The target, a bacterial DNA polymerase subunit beta or one domain of it: MEQIQEFCQRWQVTEFALFGSVLRDDFRTDSDIDILITFSPTAKRGLTETLQMRDELQAIFNRPVDLIVKAAIERSENWLRRKNILESAQVIYAA

The starting design, an antibody Fv: VH: QVQLVQSGAEVKKPGASVKVSCKASGYTKGLQIIHWVRQAPGQGLEWMGYIIDFIGYPKYNEKFKGKATMTSDTSASTAYMELSSLRSDDTAVYYCARQSGSHDAMEYWGQGTTVTVSS VL: DIVMTQSPSTLSASVGDRVTITCKASQSISKYLAWYQQKPGKAPKLLISDATNLQSGVPSRFSGSGSGTEFTLTISSLQPDDFATYFCQQHDKAPWTFGQGTKLEIK

In silico complex, binder last:
Amino acid sequence: MEQIQEFCQRWQVTEFALFGSVLRDDFRTDSDIDILITFSPTAKRGLTETLQMRDELQAIFNRPVDLIVKAAIERSENWLRRKNILESAQVIYAA
Amino acid sequence: QVQLVQSGAEVKKPGASVKVSCKASGYTKGLQIIHWVRQAPGQGLEWMGYIIDFIGYPKYNEKFKGKATMTSDTSASTAYMELSSLRSDDTAVYYCARQSGSHDAMEYWGQGTTVTVSS
Amino acid sequence: DIVMTQSPSTLSASVGDRVTITCKASQSISKYLAWYQQKPGKAPKLLISDATNLQSGVPSRFSGSGSGTEFTLTISSLQPDDFATYFCQQHDKAPWTFGQGTKLEIK
Repeated sequence: MEQIQEFCQRWQVTEFALFGSVLRDDFRTDSDIDILITFSPTAKRGLTETLQMRDELQAIFNRPVDLIVKAAIERSENWLRRKNILESAQVIYAA
Repeated sequence: QVQLVQSGAEVKKPGASVKVSCKASGYTKGLQIIHWVRQAPGQGLEWMGYIIDFIGYPKYNEKFKGKATMTSDTSASTAYMELSSLRSDDTAVYYCARQSGSHDAMEYWGQGTTVTVSS
Repeated sequence: DIVMTQSPSTLSASVGDRVTITCKASQSISKYLAWYQQKPGKAPKLLISDATNLQSGVPSRFSGSGSGTEFTLTISSLQPDDFATYFCQQHDKAPWTFGQGTKLEIK
């Protein structure tokens, strides 16, 4: 938790949520950690910053991380994926 | 070498609560999942749930929702399980166990903590 | 919940015997079955993960087999140290569940 709080403060993340198999009964040792983040309105973030954030989280968790920005998924044309992620996500940190 | 050391035995009255600790040492980097398993006197093993240590996210067996609260302190390498509103049928040995990053089975076990609930 | 049923509940055997303990799942759990040994007053010890994967430090006389709904633990030549209670456990889907146990006693 402390590392997640430090990460969120440094990257101006206002919500950090889990989704996917980590919330389900079939979560396994080889499952990715699926993460949904929300940026502060004043944060200026692009693909480069998002890849850096994913790499940091992979180092913290020592396993693959699927990092999704909430604003990006809300604009996604894949309505089923959008629905599944947004409705299932569980917030574990909020600023 | 991975070791799990649990807090000592507890004797409690009905209605009280107890918090059992499980301190890990010698662990490698990676996903750490700490399970809690109970064993009532003369009985088999029953899975209570787990906590994903570095995320602090618990997953409970439905039977123990509201009875057990699982937490962790990553900086102290310690997992906790609190049992509330104790009854005599909560008398059991409570084990913590670690799931490693190489398989889903419970590879390392604590020595167990005996909780006795008597009036 | 996935119910795990072991047989037999109690097994009497002599040193040197080959013993087999069976575990049946109420639905397919693929290969996701573990076997544990527990001695009185001690924590369980993992013997086998993923139905057949022998854990480090576990003697080679222990072996596991099976997939789907039916699994076996075999001890090829029973030793004095092997008298204990054995549990199977599915690790396919939460809630994870254990068999009721098989007590292996000296004959």

The site has two kinds of surface. Target Leu18, Val22, Leu23, Ile60 and Phe61 offer hydrophobic side chains from a strand and helices. The target loop from Arg24 to Thr29 is mostly polar, with Asp25 and Arg28 on either side of Phe27. In the starting design, CDR-H2 covers the hydrophobic part, CDR-H1 reaches target Asn62 and Arg63, and CDR-H3 and the light chain meet the polar loop.

All structures and outcomes here come from prediction, and none has been measured. Numbering runs sequentially along each chain and follows no antibody scheme. Each trial modifies the best design so far, the incumbent, and is compared with it.

## Trial 1: heavy-chain Y57P and S102R

Together, heavy-chain Y57P and S102R give a large predicted loss. In the incumbent, Tyr57 rests against target Leu18 and Leu23, while Ser102 only grazes target Thr29. The variant cannot be placed reliably on the target. Proline removes the ring and may distort CDR-H2, but its effect cannot be separated from the arginine's.

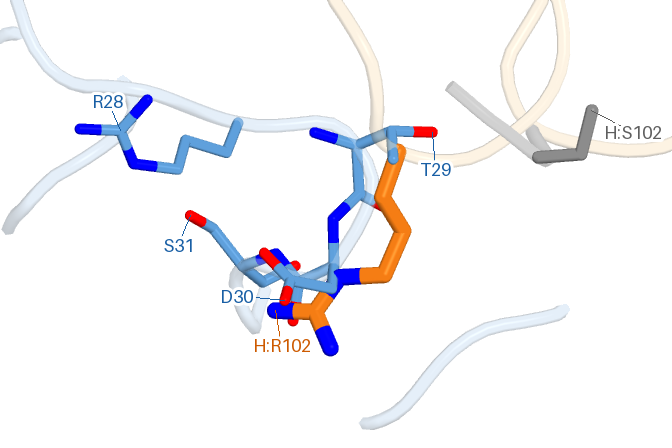
Heavy-chain S102R, laid onto the incumbent's pose, with the old side chain gray, the new one orange and target Arg28, Thr29, Asp30 and Ser31 blue. These views use one predicted model apiece and draw its polar contacts as dashes; the discussion ignores those that don't recur across predictions.

## Trial 2: heavy-chain K59E and S102Q

With heavy-chain K59E and S102Q, the modelled interaction gets much weaker. Lys59 forms a salt bridge with target Asp25 and a hydrogen bond to the backbone of target Leu23, whereas Ser102 is peripheral. No dependable binding geometry emerges. Repulsion between glutamate and target Asp25 is a plausible cause, though the pairing leaves it unproven.

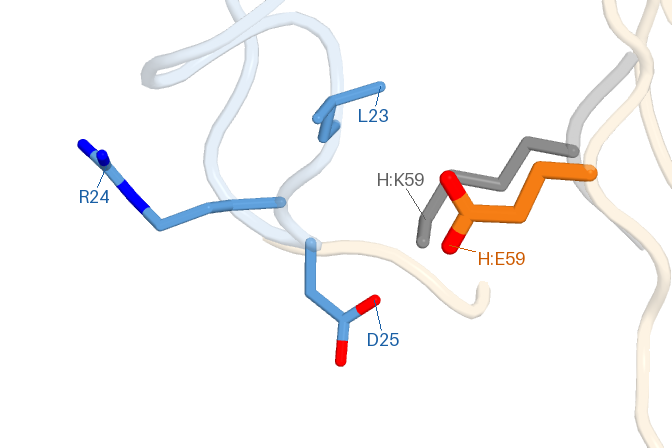
Heavy-chain K59E, laid onto the incumbent's pose, beside target Leu23, Arg24 and Asp25.

## Trial 3: heavy-chain I52P

Heavy-chain I52P is predicted to destabilize the complex severely. Ile52 lies against target Phe27, and with proline the placement of the antibody becomes uncertain. Proline offers less hydrophobic reach and restricts the backbone, and either could be responsible.

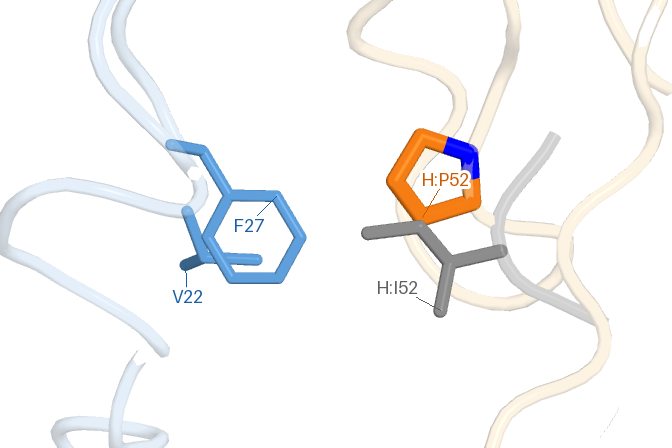
Heavy-chain I52P with target Val22 and Phe27.

## Trial 4: heavy-chain F54I

Heavy-chain F54I brings a predicted gain and is carried forward. Phe54 contacts target Phe61 and makes a main-chain hydrogen bond with target Met1. Isoleucine keeps both and also meets target Ile60, suggesting that a compact, branched side chain fits this helical surface better than a flat ring.

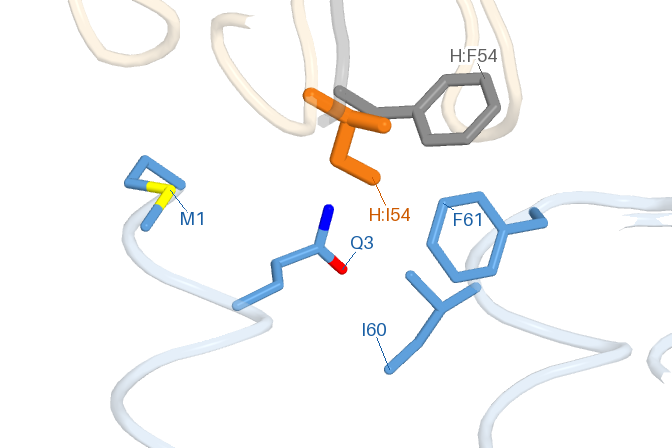
Heavy-chain F54I among target Met1, Gln3, Ile60 and Phe61.

## Trial 5: heavy-chain Y57D

The replacement Y57D in the heavy chain is expected to reduce affinity sharply. Tyr57 now leans on target Leu23, and the aspartate variant has no trustworthy pose. A carboxylate would probably shed water here without finding a polar partner in return.

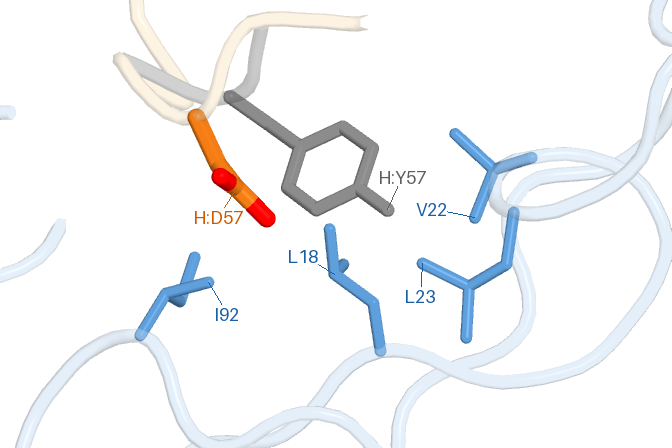
Heavy-chain Y57D, laid onto the incumbent's pose, near target Leu18, Val22, Leu23 and Ile92.

## Trial 6: heavy-chain D104F

Heavy-chain D104F makes the modelled interaction far weaker. Asp104 sits against target Arg28 and Thr29 and hydrogen-bonds to the latter's backbone. The variant's contacts cannot be read with confidence, but phenylalanine cannot supply a side-chain hydrogen bond and may be too bulky for this polar loop.

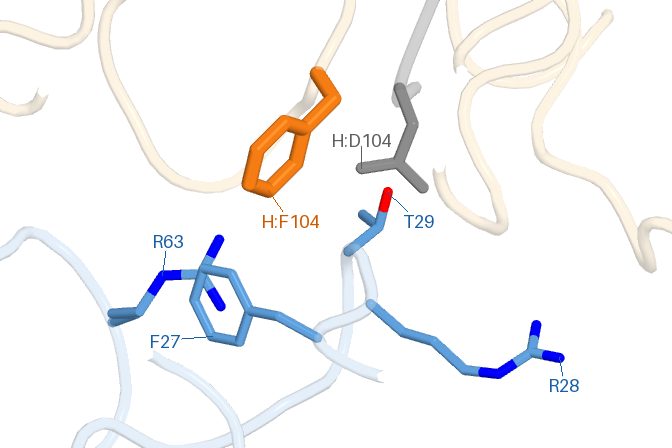
Heavy-chain D104F with target Phe27, Arg28, Thr29 and Arg63.

## Trial 7: heavy-chain L31F and K59N

Combining heavy-chain L31F and K59N produces a large predicted loss. Leu31 contacts target Phe27, Phe61 and Arg63, with a main-chain hydrogen bond to Phe61, while Lys59 pairs with target Asp25. The variant finds no convincing placement. Crowding by the ring, loss of the positive charge, or both could explain this.

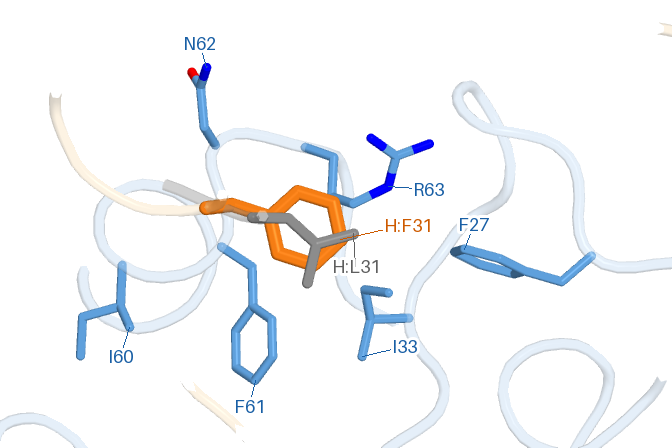
Heavy-chain L31F among target Phe27, Ile33, Phe61 and Arg63.

## Trial 8: heavy-chain Y57L and G101D

Heavy-chain Y57L and G101D are together predicted to stabilize the complex greatly, and both enter the incumbent. Where Tyr57 presses on target Leu23, Leu57 lightly brushes target Leu18, Val22, Leu23 and Gln90. Gly101 has a backbone hydrogen bond to target Thr29, which Asp101 only skims.

Elsewhere, heavy-chain Ile52 gains contact with target Phe27, and the backbone of heavy-chain Ser100 now bonds to target Thr29, while heavy-chain Asp104 stops packing against that threonine. Since the new side chains touch so little, the benefit may come from the loops settling differently. Neither replacement can be credited alone.

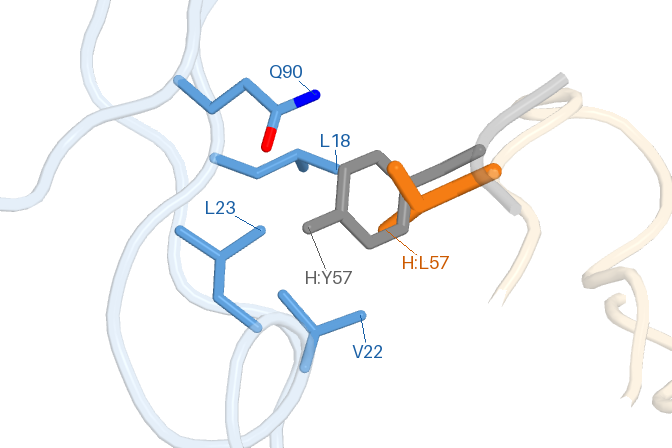
Heavy-chain Y57L with target Leu18, Val22, Leu23 and Gln90.

## Trial 9: heavy-chain G30L

With heavy-chain G30L, affinity is expected to fall steeply. Gly30 lies just within reach of target Ile60, Phe61 and Asn62. Leucine packs against Ile60, but neighbouring heavy-chain Leu31 loses its contact with target Ile33 and its main-chain bond to target Phe61. Glycine probably provides the room or backbone shape that lets Leu31 seat.

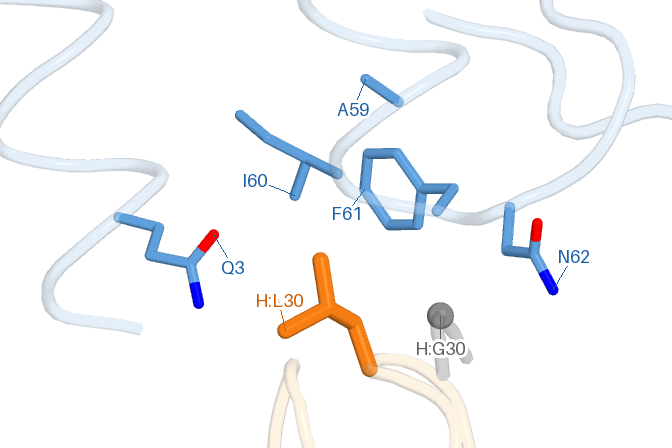
Heavy-chain G30L beside target Ile60, Phe61 and Asn62.

## Trial 10: heavy-chain K29S and Q99D

Heavy-chain K29S with Q99D weakens the modelled interaction greatly. Lys29 lies along target Asn62, whereas serine makes no lasting contact. Gln99 hydrogen-bonds to target Thr29, which aspartate scarcely reaches. In the heavy chain, Leu31 also leaves target Ile33, Ile54 leaves target Phe61, and Ser100 loses its bond to target Thr29. The pair of shorter side chains seems to loosen all the heavy-chain CDRs.

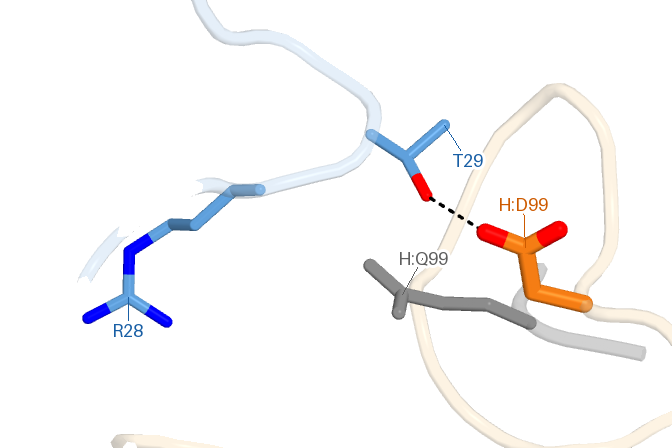
Heavy-chain Q99D with target Arg28 and Thr29.

## Trial 11: heavy-chain I54W

For heavy-chain I54W, the predicted loss is large. The main-chain bond to target Met1 survives, but tryptophan trades the packing on target Ile60 and Phe61 for target Gln3. As with phenylalanine, an aromatic ring appears to fit this spot less well than isoleucine.

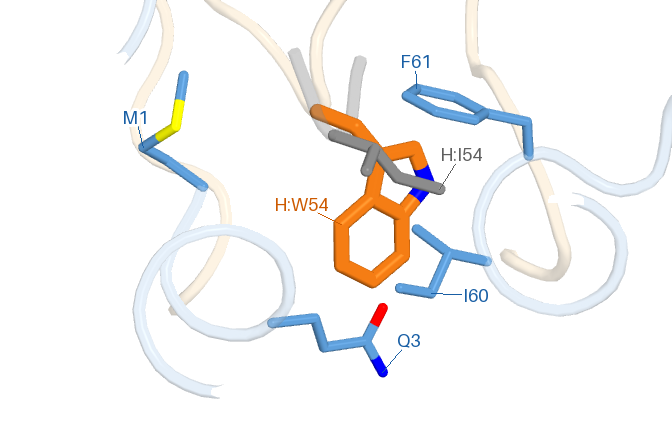
Heavy-chain I54W among target Met1, Gln3, Ile60 and Phe61.

## Trial 12: heavy-chain L31D

Heavy-chain L31D is expected to reduce affinity. Aspartate retains the main-chain bond to target Phe61 and forms a salt bridge with target Arg63, but gives up leucine's packing against target Ile33, Phe61 and Arg63. The new charge pair apparently does not repay the lost hydrophobic contact.

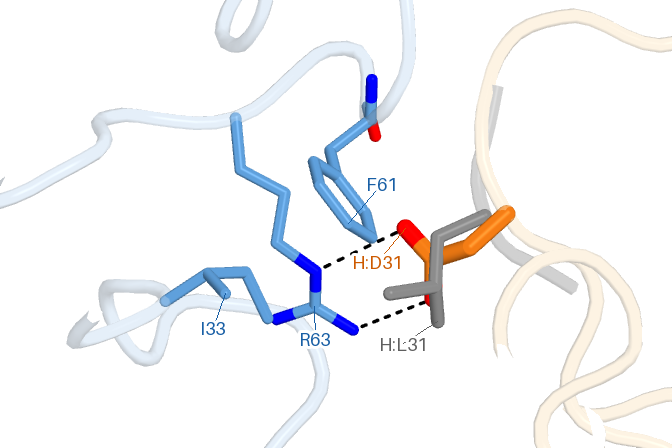
Heavy-chain L31D with target Ile33, Phe61 and Arg63.

## Trial 13: heavy-chain K29T and light-chain A94H

Pairing heavy-chain K29T with light-chain A94H is predicted to destabilize the complex strongly. His94 preserves alanine's packing and main-chain bond with target Asp25. The new threonine loses lysine's contact with target Asn62, and heavy-chain Leu31 disengages from target Ile33 and Phe61. The lost contacts point toward CDR-H1, although the histidine may contribute.

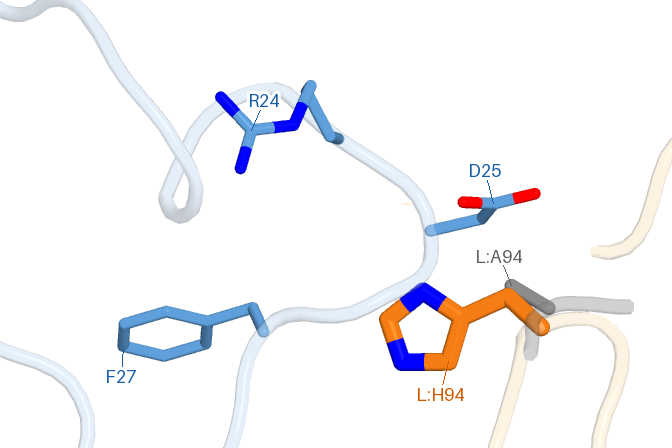
Light-chain A94H beside target Arg24, Asp25 and Phe27.

## Trial 14: heavy-chain K59I and S102Q

Under heavy-chain K59I and S102Q, the modelled interaction gets much weaker. Isoleucine forfeits the salt bridge to target Asp25 and merely brushes target Leu23. Gln102, like serine, hardly meets target Thr29. The missing charge pair is the likelier cause, though it is not tested alone.

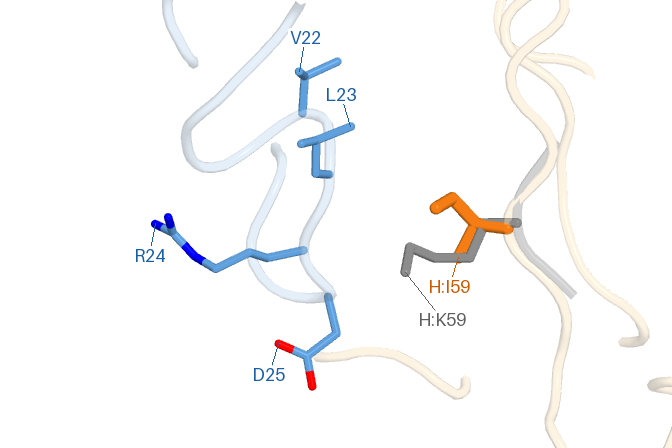
Heavy-chain K59I with target Val22, Leu23, Arg24 and Asp25.

## Trial 15: light-chain Y32W

Light-chain Y32W gives a predicted loss. Either ring lies against target Arg28, and heavy-chain Asp104 even gains a salt bridge to that arginine. The contacts do not explain this result.

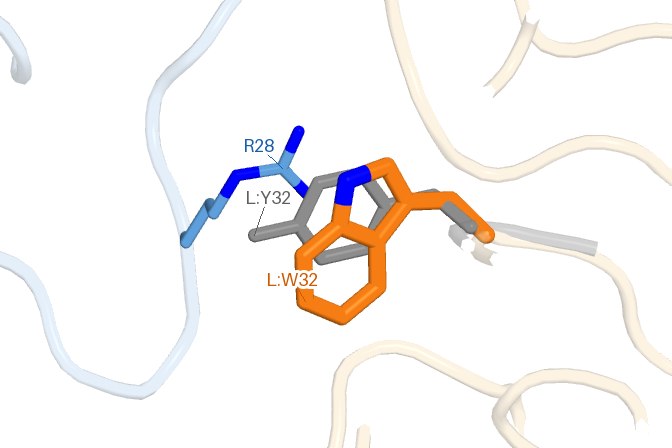
Light-chain Y32W beside target Arg28.

## Trial 16: light-chain W96Y

Light-chain W96Y is expected to enhance affinity, and the variant becomes the incumbent. Trp96 grazes target Phe27, while tyrosine lightly touches both target Asp25 and Phe27. Heavy-chain Asp104 gains a salt bridge to target Arg28, but that also happens with Y32W, so the bridge is unlikely to be the whole explanation. The smaller ring may let nearby loops fit more comfortably.

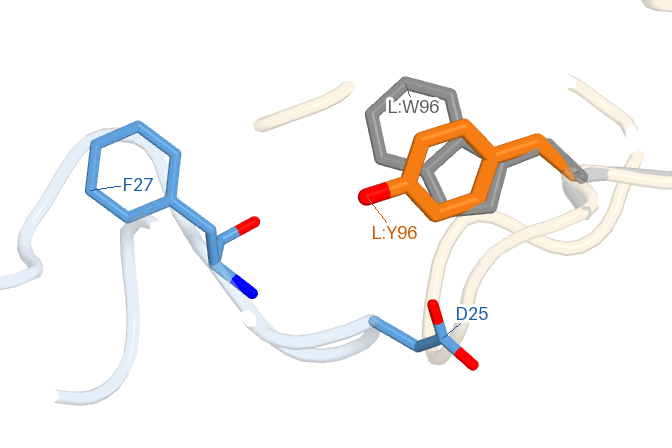
Light-chain W96Y with target Asp25 and Phe27.

## Trial 17: heavy-chain Q99D

On its own, heavy-chain Q99D makes the modelled interaction weaker. Glutamine's hydrogen bond to target Thr29 disappears, as does the salt bridge from heavy-chain Asp104 to target Arg28. New packing by heavy-chain Ile54, Ile55 and Asp104, on target Ile60, Ile92 and Thr29 respectively, does not compensate. Aspartate is probably too short, and its charge may disturb an already acidic CDR-H3.

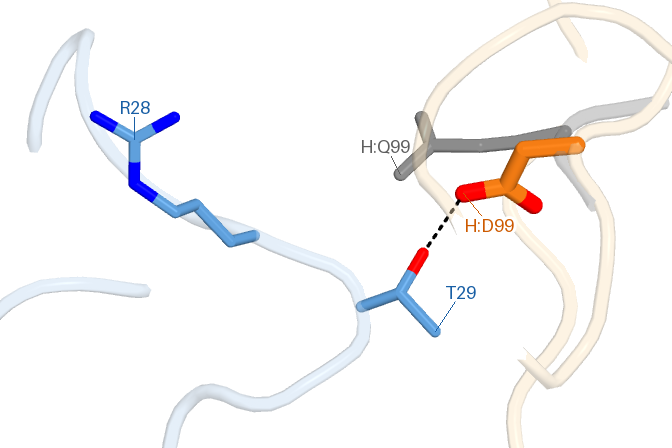
Heavy-chain Q99D near target Arg28 and Thr29.

## Trial 18: heavy-chain I55Y

Heavy-chain I55Y leads to a large predicted loss. Ile55 nestles against target Leu18 and Phe61, and the tyrosine variant yields no reliable arrangement. A longer ring with a polar tip may not fit this hydrophobic space.

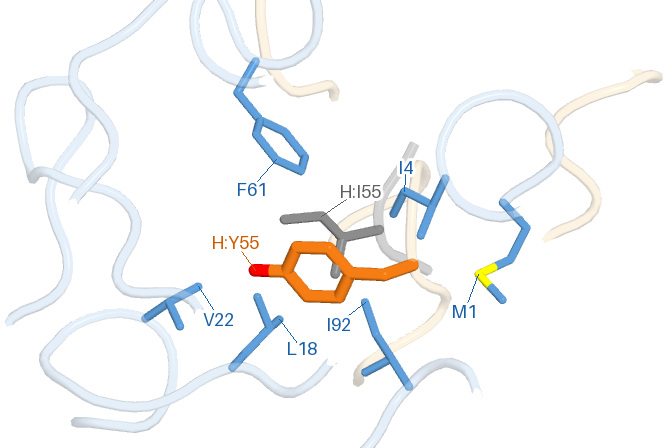
Heavy-chain I55Y among target Ile4, Leu18, Val22, Phe61 and Ile92.

## The final design

The best design is the incumbent from trial 16, carrying heavy-chain F54I, Y57L and G101D and light-chain W96Y. Its modelled interaction is far stronger than that of the start, and its interface is predicted with confidence.

Its sequence: VH: QVQLVQSGAEVKKPGASVKVSCKASGYTKGLQIIHWVRQAPGQGLEWMGYIIDIIGLPKYNEKFKGKATMTSDTSASTAYMELSSLRSDDTAVYYCARQSDSHDAMEYWGQGTTVTVSS VL: DIVMTQSPSTLSASVGDRVTITCKASQSISKYLAWYQQKPGKAPKLLISDATNLQSGVPSRFSGSGSGTEFTLTISSLQPDDFATYFCQQHDKAPYTFGQGTKLEIK

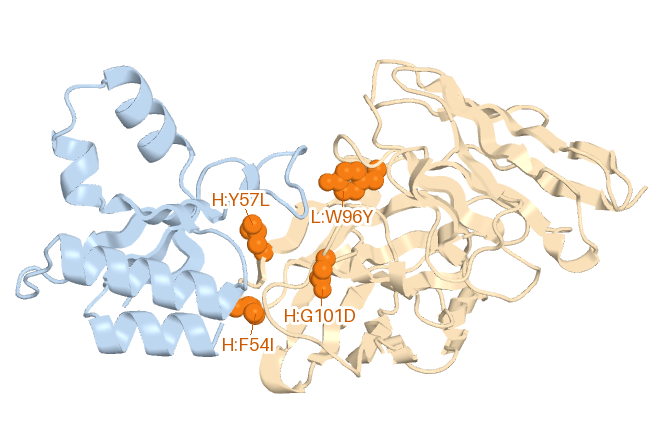
The whole final complex, with the target pale blue, the binder pale orange and side chains that differ from the start as orange spheres.

## What this target wants

On the hydrophobic surface, the predictions favor medium-sized aliphatic side chains from the heavy chain: Leu31 against target Ile33 and Phe61, Ile52 against target Phe27, Ile54 against target Phe61, and Ile55 against target Leu18 and Phe61. Heavy-chain Gly30 appears to help Leu31 seat. Heavy-chain Leu57 and Asp101 are favored as a pair.

Along the polar loop, they favor matched charges and hydrogen bonds. Target Asp25 takes a salt bridge from heavy-chain Lys59 and a main-chain bond from light-chain Ala94, though both were replaced only in combinations. Target Arg28 takes the acids of heavy-chain Asp104 and light-chain Asp92, and target Thr29 takes hydrogen bonds from heavy-chain Gln99, Asp104 and the CDR-H3 backbone. Tyrosine is preferred to tryptophan at light-chain positions 32 and 96.

In the heavy chain, the predictions argue against aromatic bulk at 54, 55 and 104, aspartate at 31, 57 and 99, proline at 52 and leucine at 30. Every variant lacking heavy-chain Lys29 or Lys59 also shows a large predicted loss, so both are sensible to keep even though neither was tested alone.